# Substitutions in a minibinder against Mediator subunit 11

The target is Mediator of RNA polymerase II transcription subunit 11, from Percomorphaceae.

Target sequence: MANERLRALEEVEKEIAMTLQCAGNIVLELSKDKHNASLLDRQLVQFQSSVNRVESELSSQIRYLTQVGHTVIVLPFCSSFVRC

Starting binder: SSKLLKELFDALTEFIKAKLDGDDEAAEEAARKIAEIFKELGGDDSEVIEKAEEYLEEGNPSAAVVYVLKQLV

Here is the predicted structure of the unmutated complex.
């Protein structure tokens, strides 16, 4: 159970990094004089889908951890979120 | 907290919408929100914040956003 939750949190951290990279790629594409409209549309869909998945999965994992009182996750982003 | 991450994703969405709409003022506002959220996530990393603000003052909020995102990943 603990190992499965640690792996789930590691997967969420990976998805967060991918989501941020996707956002950066969208911003870079929008900075070009000419946009690849097909690529941009796919990136926008991917970004929204990733955001929804991360928010759902992270909320579920954080809710569990606060209920059981455990110190949270070693994920770089999540350590910032929990140290308060 | 997950609240800060949600705020970051919302601000990124706002920035992207503003750029798609050609709304330069909304894009700058969203970029400033992104920098503020980074400040809360990373604590007082003054060098990163100063560089992001420098891009914003140059009228290049896209560079500010890309720079801040690179520091997070």
């Amino acid at each position: 159970m603990a190992n499965e939750r640690l792996r789930a949190l590691e997967e969420v951290e990976k998805e967060i990094a991918m989501t941020l990279q996707c956002a950066g790629n969208i911003v870079l594409e929008l900075s070009k004089d000419k946009h690849n409209a097909s690529l941009l549309d796919r990136q926008l869909v991917q970004f929204q889908s990733s955001v929804n998945r991360v928010e759902s999965e992270l909320s579920s994992q954080i809710r569990y951890l606060t209920q059981v009182g455990h110190t949270v996750i070693v994920l770089p982003f999540c350590s910032s979120f929990v140290r308060c | 907290s997950s609240k800060l991450l949600k705020e970051l994703f919302d601000a990124l969405t706002e920035f992207i919408k503003a750029k798609l709409d050609g709304d330069d003022e909304a894009a700058e506002e969203a970029a400033r929100k992104i920098a503020e959220i980074f400040k809360e996530l990373g604590g007082d990393d003054s060098e990163v914040i100063e560089k992001a603000e420098e891009y914003l003052e140059e009228g290049n909020p896209s560079a500010a956003v890309v720079y801040v995102l690179k520091q997070l990943v």

All structures and binding effects described here are computed, not measured.

1. What happens when the binder changes L to P at position 5 and L to N at position 69, where the leucines rest on target I16 and A23, respectively? The modelled interaction is about as strong as before, so the starting design remains the reference, the best so far. P5 meets target L58 and F81, while N69 lies against target L20 and hydrogen-bonds to its backbone. These contacts may offset those lost.

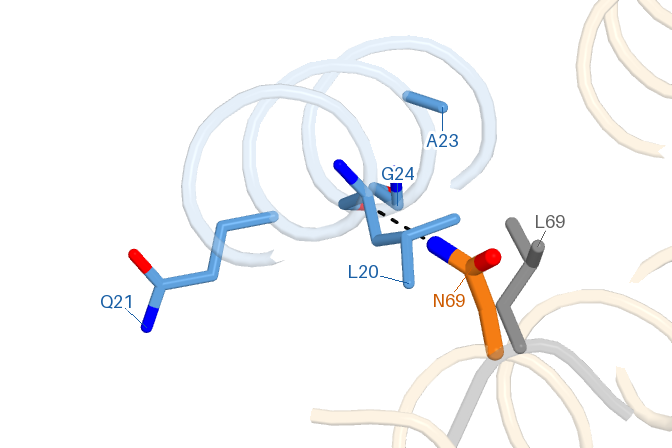
L to N at position 69, with the old side chain gray, the new one orange, and target L20, Q21, A23 and G24 blue. These views use one predicted model apiece and draw its polar contacts as dashes; the description keeps to bonds found in a majority of the models.

2. Binder K6 grazes target E55, and the terminal V73 packs against target L20. How does a candidate with K to R at position 6 and V to Q at position 73 fare? It is favored by the calculation and becomes the reference. R6 still only grazes E55, and Q73 lightly touches target A17, L20 and Q21. Glutamine may suit an exposed chain end, but neither substitution can be credited alone.

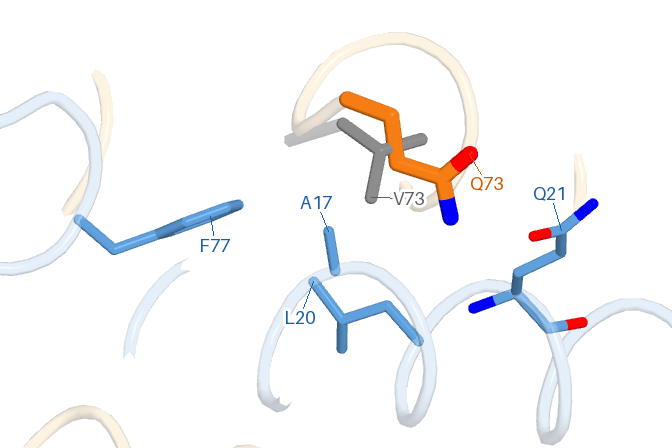
V to Q at position 73, beside target A17, L20, Q21 and F77.

3. Binder E40, in helix 2, has no lasting target contact, whereas L69, in helix 4, sits against target A23. What follows from E to R at position 40 with L to S at position 69? The pair is predicted to destabilize the complex greatly, and no reliable binding arrangement emerges. Serine may be too small to fill a space that leucine or asparagine can occupy, although the charge reversal could also contribute.

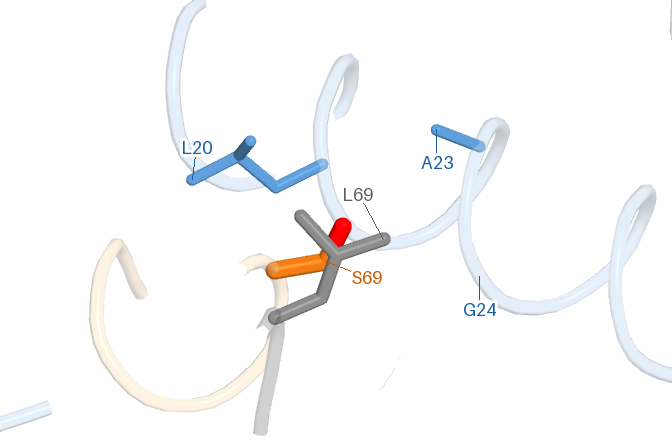
L to S at position 69, near target L20, A23 and G24.

4. Does V to A at position 65 matter, given that this helix 4 valine only brushes target V27? The modelled interaction gets much weaker. A65 makes no steady target contact and the binder shifts, with a new salt bridge from its R6 to target E55 failing to compensate. Valine's extra bulk may help seat the helix.

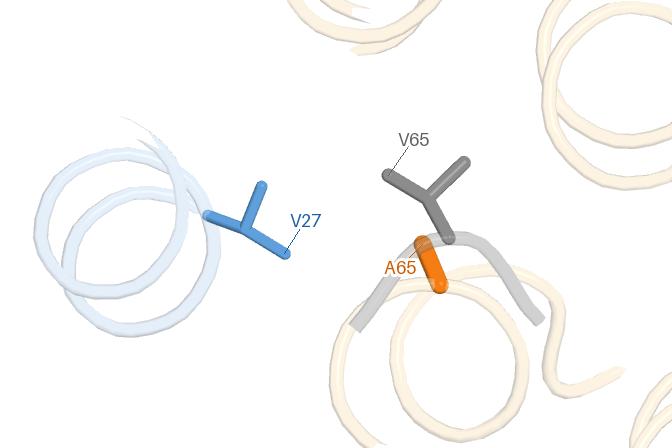
V to A at position 65, with target V27.

5. Binder F9, in helix 1, nestles among target T19, V51 and V54, while Q73 skims target A17, L20 and Q21. What comes of F to I at position 9 plus Q to D at position 73? This candidate is strongly disfavored by the calculation. The binder moves, I9 keeps only V51 of those partners, and D73 has no stable contact. Losing the broad aromatic ring is a plausible cause, but its effect cannot be separated from that of the added charge.

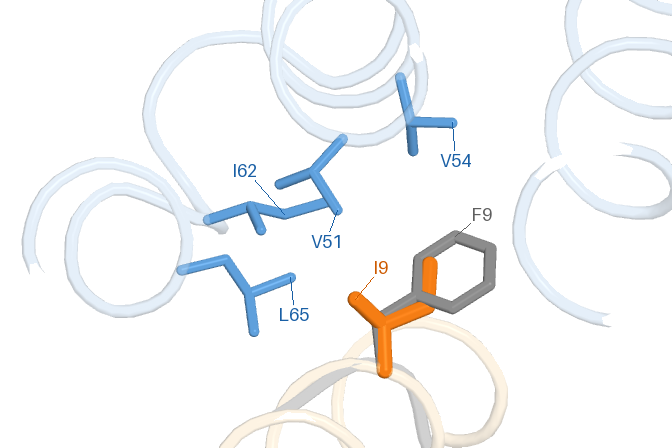
F to I at position 9, with the old binder laid onto the new pose near target V51, V54, I62 and L65.

6. What does Q to F at position 73 do on its own, replacing glutamine's light touch on target A17, L20 and Q21? It is predicted to destabilize the complex severely. F73 does pack against target L20 and Q21, so the contacts do not explain the loss.

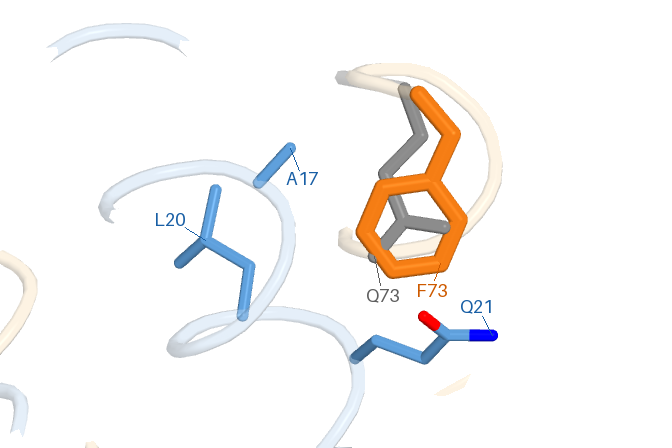
Q to F at position 73, beside target A17, L20 and Q21.

7. Binder S62, in helix 4, just reaches target V27 and S31. How does the complex respond to S to Y at position 62? The modelled interaction becomes far weaker, and the binder can no longer be placed with confidence. The ring is probably too large for a site so near the target helix.

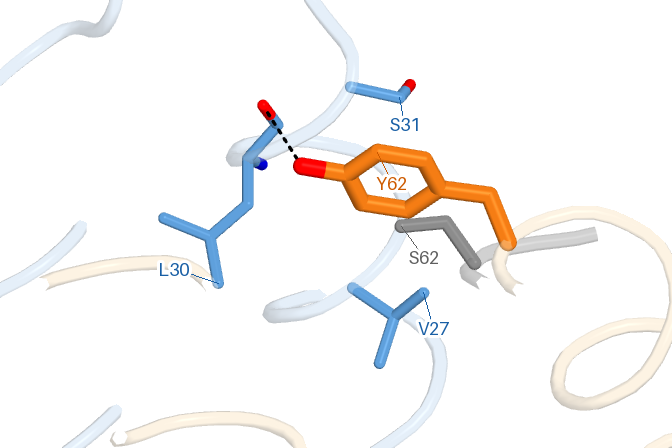
S to Y at position 62, near target V27, L30 and S31.

8. What is the effect of F to Y at position 38, a helix 2 site with no sustained target contact? The substitution is predicted to stabilize the complex, and it joins R6 and Q73 in the reference. Y38 has no steady target partner either. Its hydroxyl might influence how the binder's own helices settle, but the contacts offer no explanation.

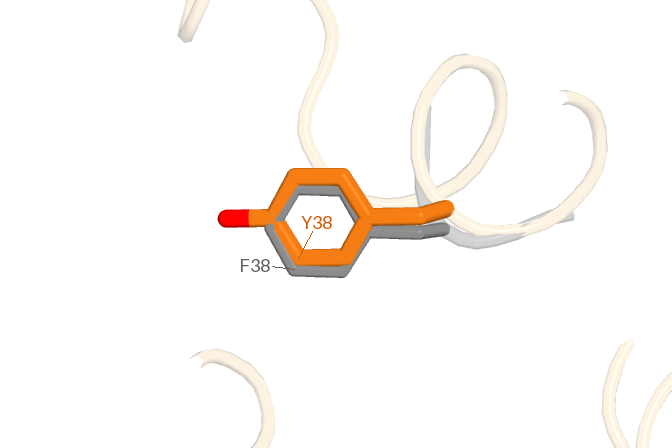
F to Y at position 38, with no target residue close enough to draw.

9. In helix 1 of the reference, L5 lies against target I16 and F81, and F15 against target V27. Where do L to V at position 5 and F to H at position 15 lead? Predicted binding is about the same, and neither is kept. V5 retains target I16 but not F81, and H15 still covers V27. Binder F9 gains target I16 and L20, and binder K19 gains target L30, which may compensate for the smaller side chains.

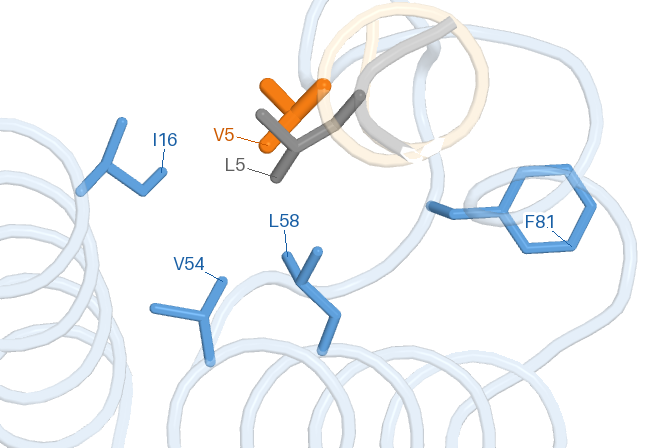
L to V at position 5, among target I16, V54, L58 and F81.

10. Binder K17, in helix 1, makes no persistent contact with the target. What results from K to Q at position 17? The calculation has no real preference, so the reference stands. Q17 likewise has no partner on the target, suggesting that this charge matters little to the interface.

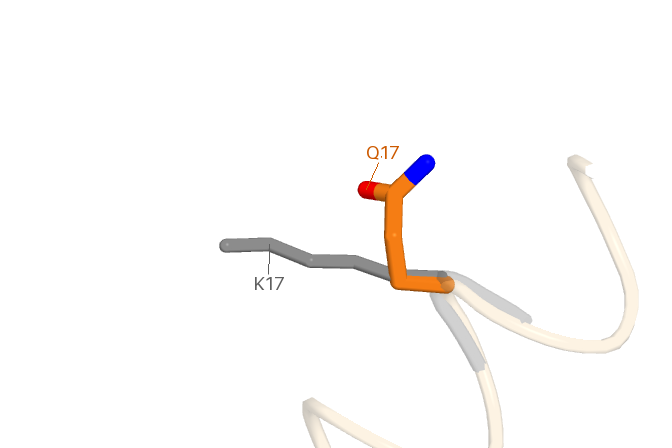
K to Q at position 17, with no target residue within drawing range.

11. Binder L12 rests on target A23, while binder L41 packs against target S80 and F81 and makes a backbone hydrogen bond to S80. What if L to R at position 12 is combined with L to P at position 41? A large destabilization of the complex is predicted, with no dependable placement of the binder. Arginine would bring a long, charged side chain into a nonpolar contact, and proline could distort helix 2 near the hydrogen bond. Either or both may be responsible.

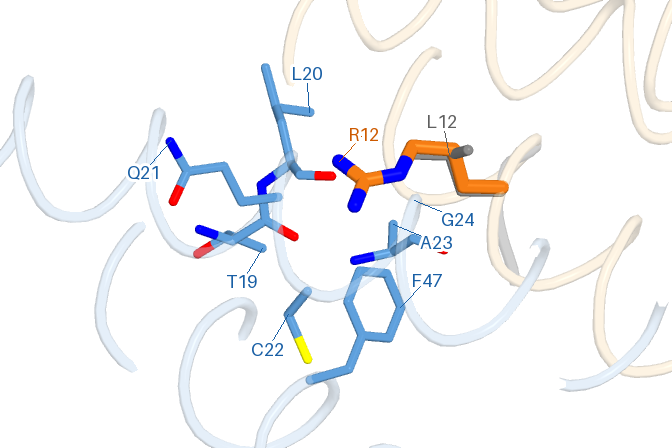
L to R at position 12, with the candidate laid onto the earlier pose beside target T19 through G24 and F47.

12. Binder L20, in helix 1, leans on target L30. How does L to W at position 20 compare? The modelled interaction gets weaker. W20 keeps L30 and adds target A37 and L40, while binder K19 also meets L30. The added contacts do not account for the decline, though fitting the bulky ring may carry a cost.

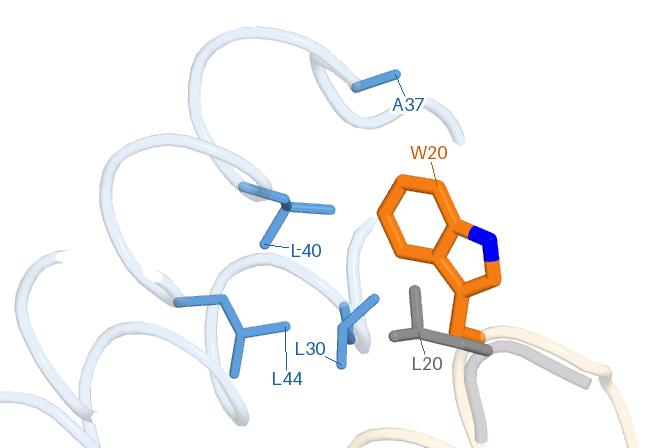
L to W at binder position 20, near target L30, A37, L40 and L44.

13. What about A to L at position 52, in helix 3, where alanine has no regular target contact? Predicted stability hardly changes, and alanine stays. L52 does not engage the target either. Elsewhere, binder L20 gains target L44 and binder L72 gains target F77, but binder D10 approaches the like-charged target E55, so small effects may cancel.

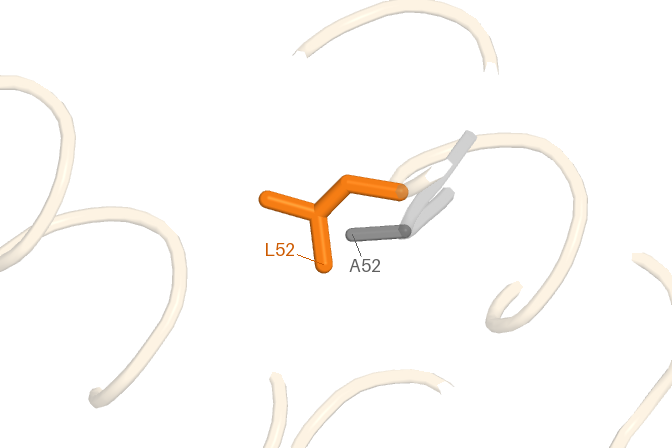
A to L at position 52, with no target residue near enough to show.

14. In the reference, L69 spans target L20 and A23. How is L to M at position 69 received? It is disfavored by the calculation. M69 holds on to L20 but loses A23, suggesting that branched leucine fits better than flexible methionine. The earlier asparagine also lost A23, but its hydrogen bond or the accompanying proline may have compensated.

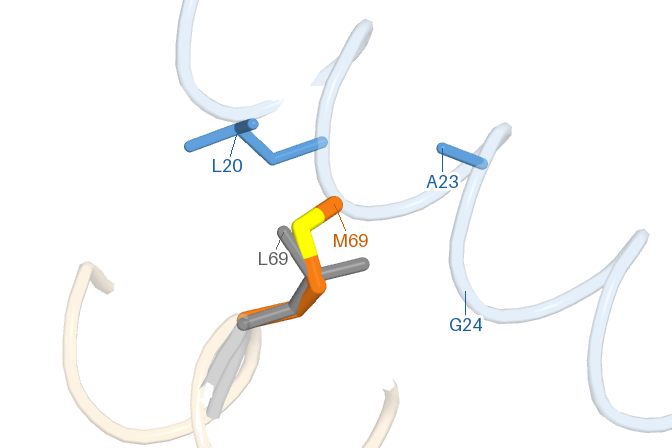
L to M at position 69, beside target L20, A23 and G24.

15. Binder K17 lacks a steady target partner, and S62 makes glancing contact with target V27 and S31. What do K to Q at position 17 and S to N at position 62 do together? They leave the modelled interaction about level and are not carried forward. N62 packs against V27 and hydrogen-bonds to S31, while binder L20 trades target L30 for L44 and binder D10 nears target E55. Position 62 seems to have room for a modest polar side chain, though apparently not for tyrosine.

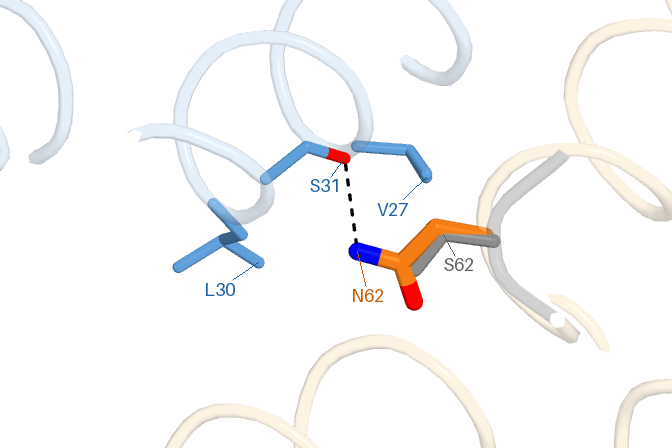
S to N at position 62, near target V27, L30 and S31.

16. Binder K19, in helix 1, is only marginally in touch with target L30. What is the result of K to L at position 19? The calculation rates the two designs about equally, so the reference is retained. L19 now packs against L30, but binder D10 again sits near target E55, and their repulsion may offset any gain.

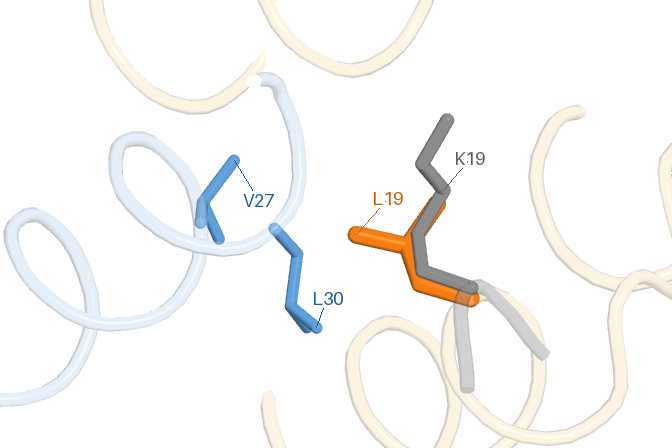
K to L at position 19, beside target V27 and L30.

The best design overall is candidate 8, which carries K to R at position 6, F to Y at position 38 and V to Q at position 73. It is predicted to form a more stable complex than the starting binder, and its interface is modelled with confidence.

Final binder: SSKLLRELFDALTEFIKAKLDGDDEAAEEAARKIAEIYKELGGDDSEVIEKAEEYLEEGNPSAAVVYVLKQLQ

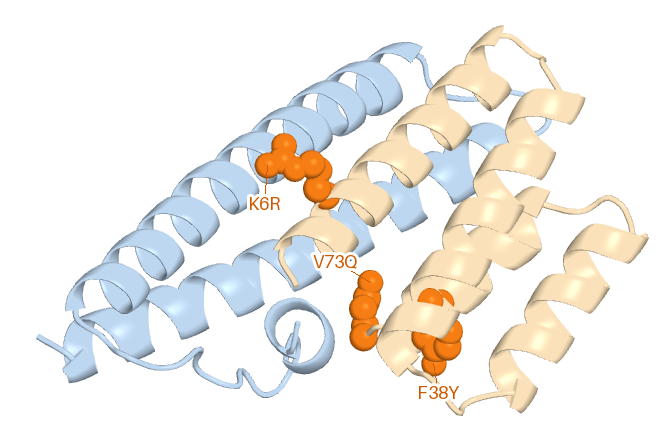
The final complex, with the target pale blue, the binder pale orange, and side chains that differ from the start as orange spheres.

The predictions favor a binder that presents a largely nonpolar face to this target's helices. In binder helix 1, aromatic F9 covers target T19, V51 and V54, L12 meets target A23, and I16 meets target I26 and F47, while F15 and L20 rest on target V27 and L30. In helix 4, V66 covers target V27 and L28, and L69 and L72 share target L20. Binder L5, L8 and L41 gather around target F81. At the edges, the favored design has polar residues: R6 forms a salt bridge with target E55, and Q73 lies against target Q21 and F77. Away from the target, tyrosine is preferred to phenylalanine at binder position 38.

The calculation tolerates the substitutions tried at binder positions 5, 15, 17, 19 and 52, and either serine or asparagine at 62. It disfavors large rings at 20, 62 and 73, alanine at 65 and methionine at 69. Isoleucine at 9, arginine at 12 or 40, proline at 41, serine at 69 and aspartate at 73 also warrant caution, although each appears only in a disfavored pair. Extra contacts alone are a poor guide to predicted binding.